# A two-helix minibinder for a type 3 secretion system stator protein

The starting design is a 64-residue minibinder that lays two helices against a largely hydrophobic, helical surface of the type 3 secretion system stator protein from Burkholderiales.

Starting design: MSEFEERREEAIEKLEIITEIVRSFLKQLPGDPDSEAAKELYREIQRFREFFDSAFKKLDELES

Target: MFFVIPVRDKPGCPDDAPPLRVGVASGVVPRETVQAYVQTQDILSAAHEEASRLAQAARFAYDEQRQRGYADGLELARQAQSERMVEVVSRTVDYFERIEQRMVTLVTDAVRRIVCEVPDDVRVLAVVRSVLSVVRNQKQITLRLNPRQVDTVQSHLNDLLIAYPGNGFIDLVADSRITMDACVLESEMGFVEASLEGQLRVLRNVFERVLGSNDETTSSAPHA

Binder helix 1 runs from target Val89, past Leu211 and Phe207, to Val115 and Ala126. Helix 2 returns along target Ile114, Met103, Ile99 and Phe96. All structures and binding outcomes here are computed predictions, not measurements. Each variant is made from the best design so far, and replacements carry forward only where stated.

## 1. Phe51Trp

Binder Phe51, in helix 2, rests against target Phe96 and Ile99. Set against the starting design, the Phe51Trp variant shows inferior predicted binding. The complex cannot be modelled reliably, so no contacts explain the result, though the larger ring may be hard to accommodate.

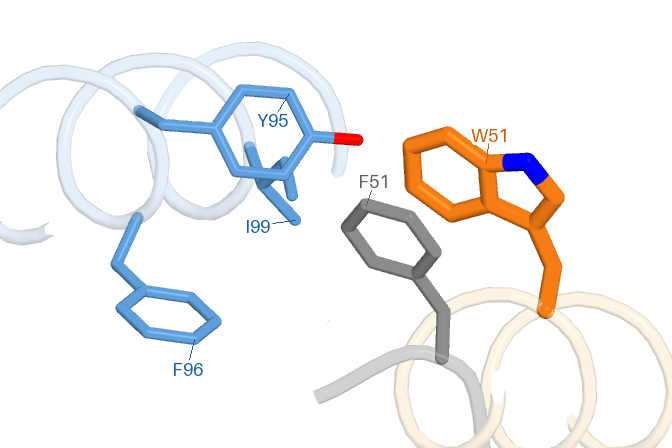
Phe51Trp, with the old side chain in gray, the new one in orange, and target Tyr95, Phe96 and Ile99 in blue. Throughout, dashed lines are the polar contacts of just the one model drawn; the text follows the consensus of the predictions, so the two can differ.

## 2. Ile17Thr and Ala37Gly

Binder Ile17 in helix 1 touches target Val210, and Ala37 in helix 2 touches target Ile114. Together, Ile17Thr and Ala37Gly have a roughly neutral influence on predicted binding. Thr17 keeps its contact, while Gly37 only grazes target Val22 and Ile114. The binder shifts, and its Leu26 leaves target Ile114 at no evident net cost.

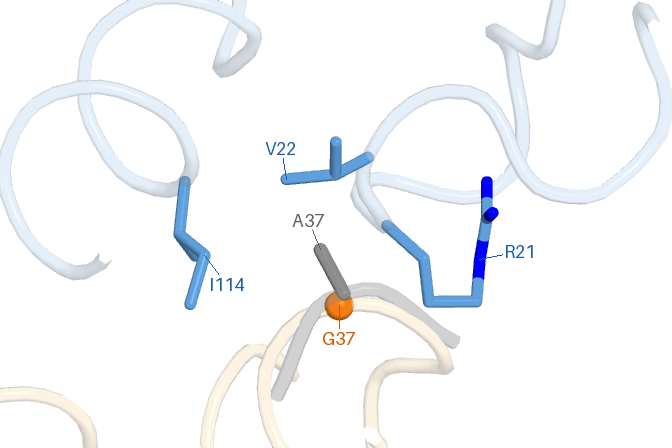
Ala37Gly near target Arg21, Val22 and Ile114, with the old binder overlaid on the new pose.

## 3. Leu15Glu

Binder Leu15, in helix 1, lies against target Met103. For the Leu15Glu variant, predicted affinity holds steady. Glu15 finds no stable partner, and binder Lys14 trades its contact with target Val210 for a salt bridge to Glu100, which may offset the lost packing.

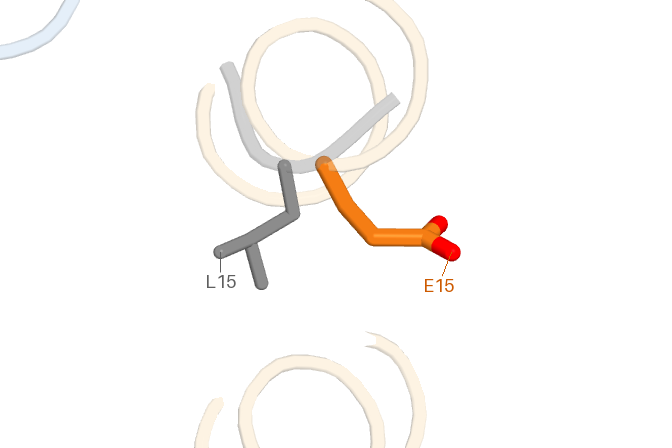
Leu15Glu, with the old binder overlaid on the new pose and no target residue near enough to draw.

## 4. Phe56Tyr

Binder Phe56, in helix 2, meets target Phe96. With Phe56Tyr, the complex is predicted to form far more readily, and the replacement is kept. Tyr56 meets the same residue, so the contacts do not explain the gain. Its hydroxyl may suit a partly exposed position while the ring preserves the packing.

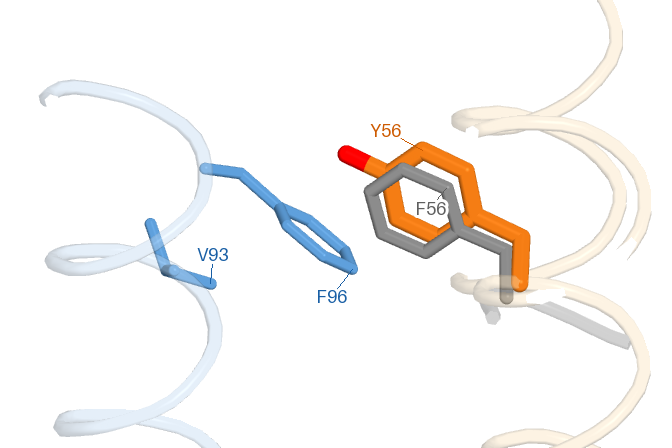
Phe56Tyr beside target Val93 and Phe96.

## 5. Phe52Leu

Binder Phe52, one helical turn from Tyr56, covers target Phe96 and Ile99. Given Phe52Leu, the binder is expected to bind much less strongly. Leu52 retains only Phe96, although binder Ile45 picks up target Met103. With these neighbors, the smaller side chain probably fills the space less well.

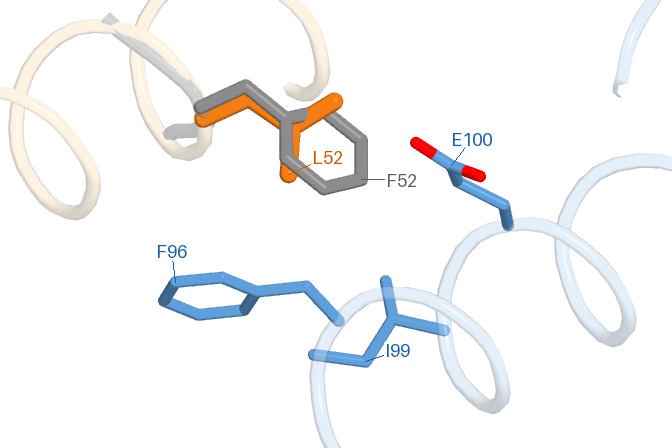
Phe52Leu with target Phe96, Ile99 and Glu100.

## 6. Phe4Leu

Binder Phe4, early in helix 1, sits on target Val89. Phe4Leu is predicted to be an improvement and carries forward. Leu4 only brushes target Val89 and Val93, but binder Arg7 regains a salt bridge to target Glu97 that the starting design had. Removing the ring may let this charged pair settle together.

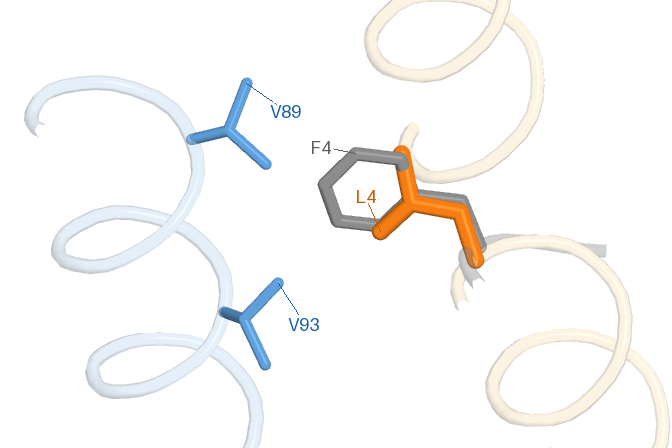
Phe4Leu near target Val89 and Val93, with the old binder overlaid on the new pose.

## 7. Leu41Asn

Binder Leu41, in helix 2, nestles against target Ala110 and Ile114. Compared with the best design so far, the Leu41Asn variant is far inferior in predicted binding. Asn41 reaches only Ala110. Its amide probably gives up water without finding hydrogen-bond partners on this nonpolar patch.

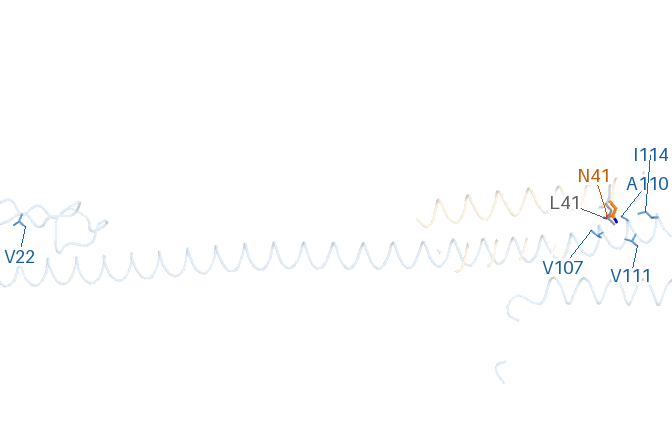
Leu41Asn among target Val22, Val107, Ala110, Val111 and Ile114.

## 8. Ile17Thr

Binder Ile17, which contacts target Val210, is now replaced alone. Ile17Thr has a neutral influence on modelled binding. Thr17 still touches Val210, suggesting that a smaller branched side chain is enough here.

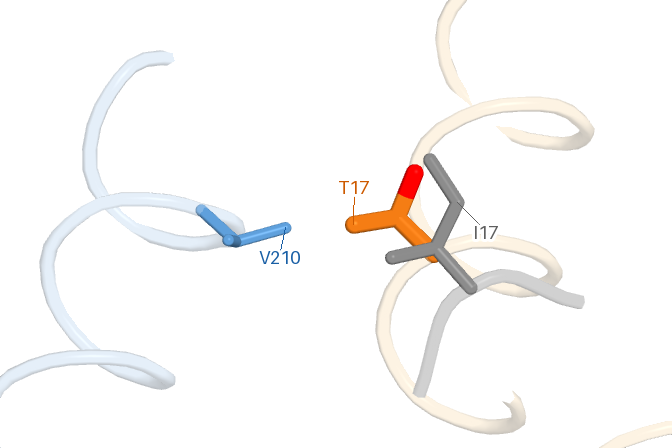
Ile17Thr beside target Val210.

## 9. Phe52Tyr

In the best design so far, binder Phe52 contacts target Phe96, Ile99 and Glu100. For the Phe52Tyr variant, predicted affinity declines sharply. Tyr52 keeps Phe96 but exchanges the other two for target Met103. Binder Arg7 loses target Val93 and its salt bridge to Glu97, and binder Ile21 loses target Val206. The hydroxyl may fit poorly here, moving the ring and disturbing helix 1.

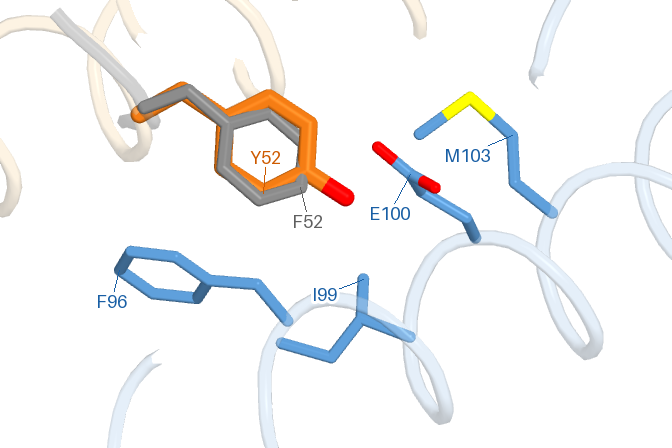
Phe52Tyr with target Phe96, Ile99, Glu100 and Met103.

## 10. Ala11Ser and Pro30Thr

In binder helix 1, Ala11 scarcely reaches target Glu100, while Pro30 lies on target Val118, Val122 and Ala126. With Ala11Ser and Pro30Thr, the complex is predicted to form more readily, and both are kept. The binder repositions, with Ser11 hydrogen-bonded to target Glu100 and Thr30 against target Val115 and Val118. The new bond or a less constrained helix end could be responsible, but neither replacement is tested alone.

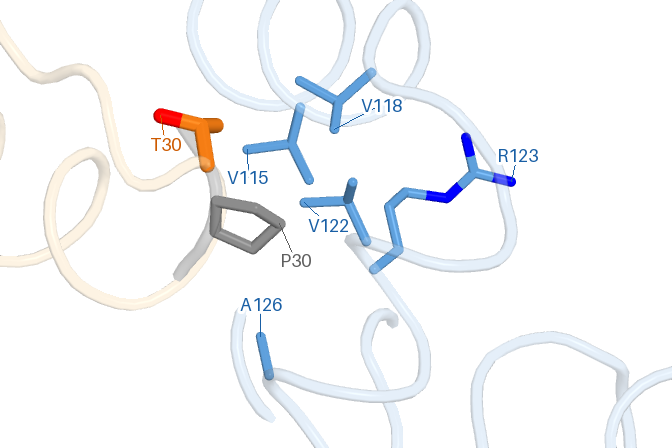
Pro30Thr with target Val115, Val118, Val122, Arg123 and Ala126.

## 11. Gln28Lys

Binder Gln28, late in helix 1, makes only glancing contact with target Ala126. After Gln28Lys, the binder is expected to bind about as strongly. Lys28 is equally peripheral, so its charge probably faces mostly solvent.

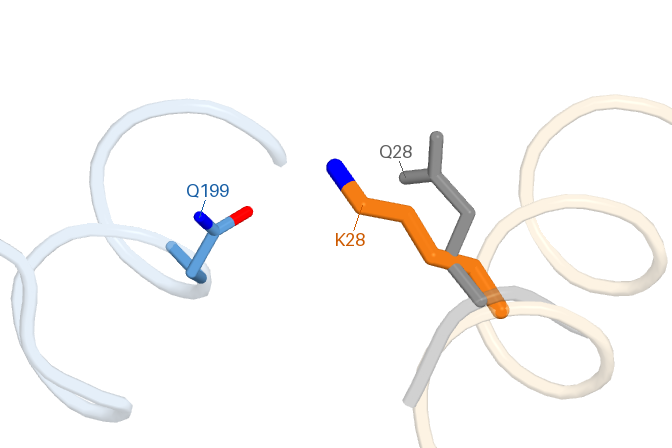
Gln28Lys near target Gln199.

## 12. Glu63Ile

Binder Glu63, at the end of helix 2, leans on target Val89. Glu63Ile is predicted to be a wash. Ile63 adds target Met85, but the binder moves and its Leu4 loses target Val89. Extra hydrophobic contact at this tip appears to be worth little.

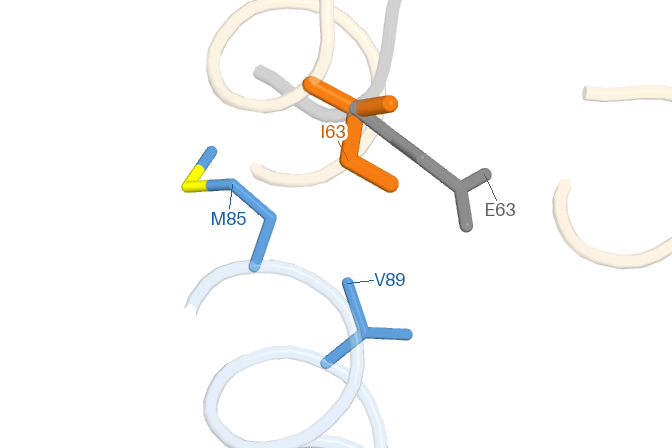
Glu63Ile beside target Met85 and Val89.

## 13. Ile17Tyr and Thr30Tyr

Binder Ile17 touches target Val210, and binder Thr30 touches target Val115 and Val118. Set against the best design so far, the variant with Ile17Tyr and Thr30Tyr is indistinguishable in predicted binding.

Tyr17 keeps Val210 and hydrogen-bonds to the backbone of target Pro6. Tyr30 lies against target Val115, Arg123 and Ala126 and hydrogen-bonds to Gln199. The pose changes, moving binder Leu29 from target Val115 to Gln199. The new bonds may only repay the cost of displacing water and rearranging.

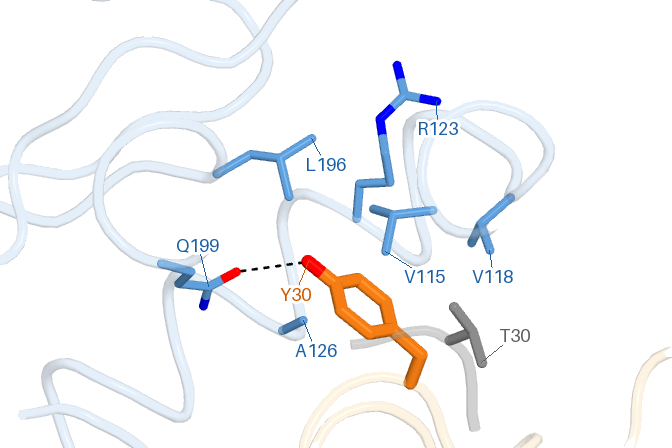
Thr30Tyr among target Val115, Val118, Arg123, Ala126, Leu196 and Gln199, with the old binder overlaid on the new pose.

## 14. Glu63Val

Binder Glu63, resting on target Val89, now becomes valine. Glu63Val has a neutral influence on computed binding. Like isoleucine, Val63 reaches target Met85 and Val89, again suggesting that a nonpolar residue offers little here.

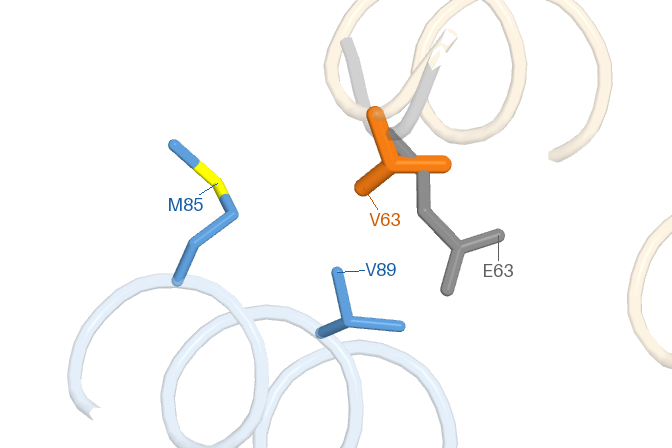
Glu63Val beside target Met85 and Val89.

## 15. Leu62Phe

Binder Leu62, late in helix 2, contacts target Met85. For the Leu62Phe variant, predicted affinity holds steady. The ring keeps Met85 and extends to target Ala58 and Val89, but this edge may be too exposed for wider contact to matter.

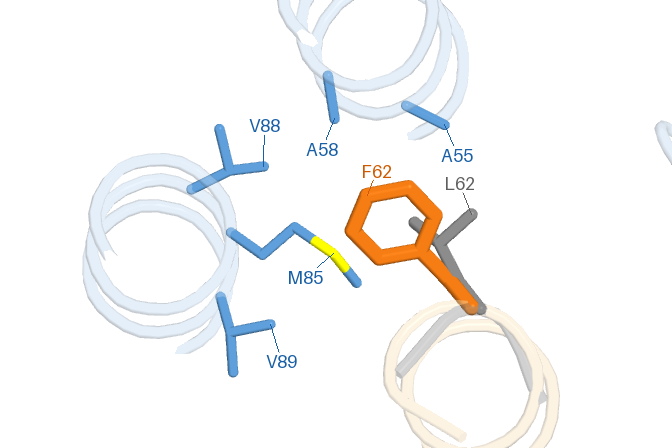
Leu62Phe among target Ala55, Ala58, Met85, Val88 and Val89, with the old binder overlaid on the new pose.

## 16. Phe48Val and Phe52Leu

Midway along helix 2, binder Phe48 covers target Ile99 and Met103, and binder Phe52 covers target Phe96, Ile99 and Glu100. With Phe48Val and Phe52Leu, the complex is predicted to form about as readily.

Val48 retains Met103, Leu52 retains Phe96, and binder Ile45 gains target Met103. These contacts do not explain the contrast with variant 5, where Phe52Leu alone is very costly. Shrinking both neighbors may permit repacking, or the replacements kept since then may add tolerance.

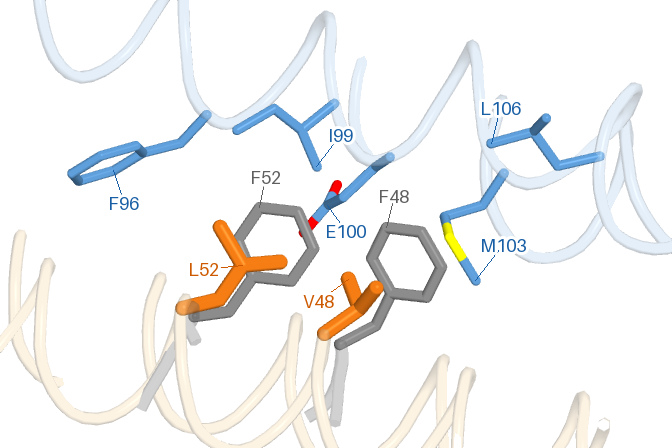
Phe48Val and Phe52Leu with target Phe96, Ile99, Glu100, Met103 and Leu106.

## 17. Glu10Tyr and Gln28Arg

In binder helix 1, Glu10 and Gln28 just skim target Asn214 and Ala126, respectively. Given Glu10Tyr and Gln28Arg, the binder is expected to bind about as strongly. Tyr10 lightly brushes target Ser213, Asn214 and Asp215, and Arg28 hydrogen-bonds to target Gln199. Competition from water probably limits the value of these rim contacts.

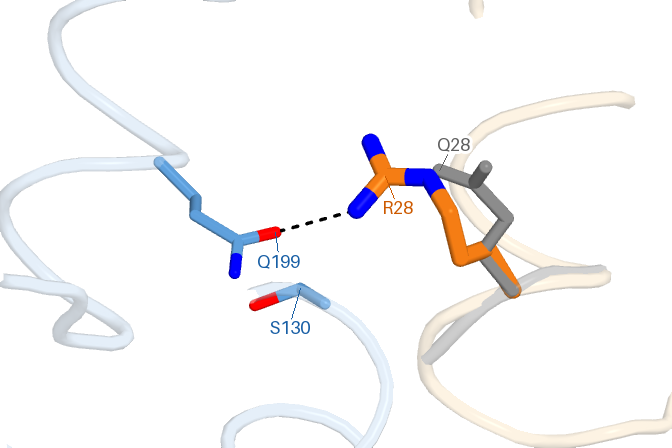
Gln28Arg near target Ser130 and Gln199.

## The final design and what the target wants

The best design overall is variant 10, which carries Phe4Leu, Ala11Ser, Pro30Thr and Phe56Tyr. Its predicted binding is far better than that of the starting design.

Final design: MSELEERREESIEKLEIITEIVRSFLKQLTGDPDSEAAKELYREIQRFREFFDSAYKKLDELES

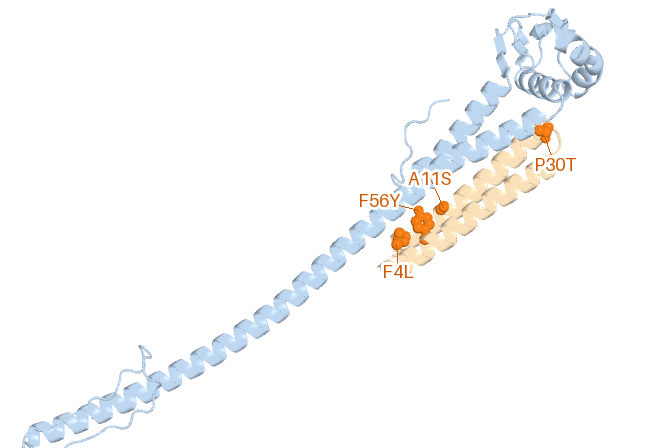
The final complex, with the target in pale blue, the binder in pale orange and side chains that differ from the start as orange spheres.

The predictions favor a continuous hydrophobic face across both binder helices. In helix 1, Ile18, Ile21, Val22 and Phe25 cover the target surface around Val111, Leu203 and Phe207, although no variant tests them. In helix 2, the favored residues are leucine at 41 against target Ala110 and Ile114, phenylalanine at 52 against target Phe96 and Ile99, and tyrosine at 56 beside target Phe96, which gives the largest predicted gain.

Around that core, the predictions prefer leucine to phenylalanine at binder position 4, alongside a salt bridge from binder Arg7 to target Glu97. They also favor binder Ser11 and Thr30 as a pair, with the serine bonded to target Glu100.

They argue against polar asparagine at binder position 41, bulky tryptophan at 51 and tyrosine at 52. Leucine at 52 is a risk, tolerated only in a later design that also has Val48. The replacements tried at binder positions 10, 17, 28, 62 and 63 bring no clear predicted benefit, even when they add contacts, so fit at the core appears to matter more than a wider rim.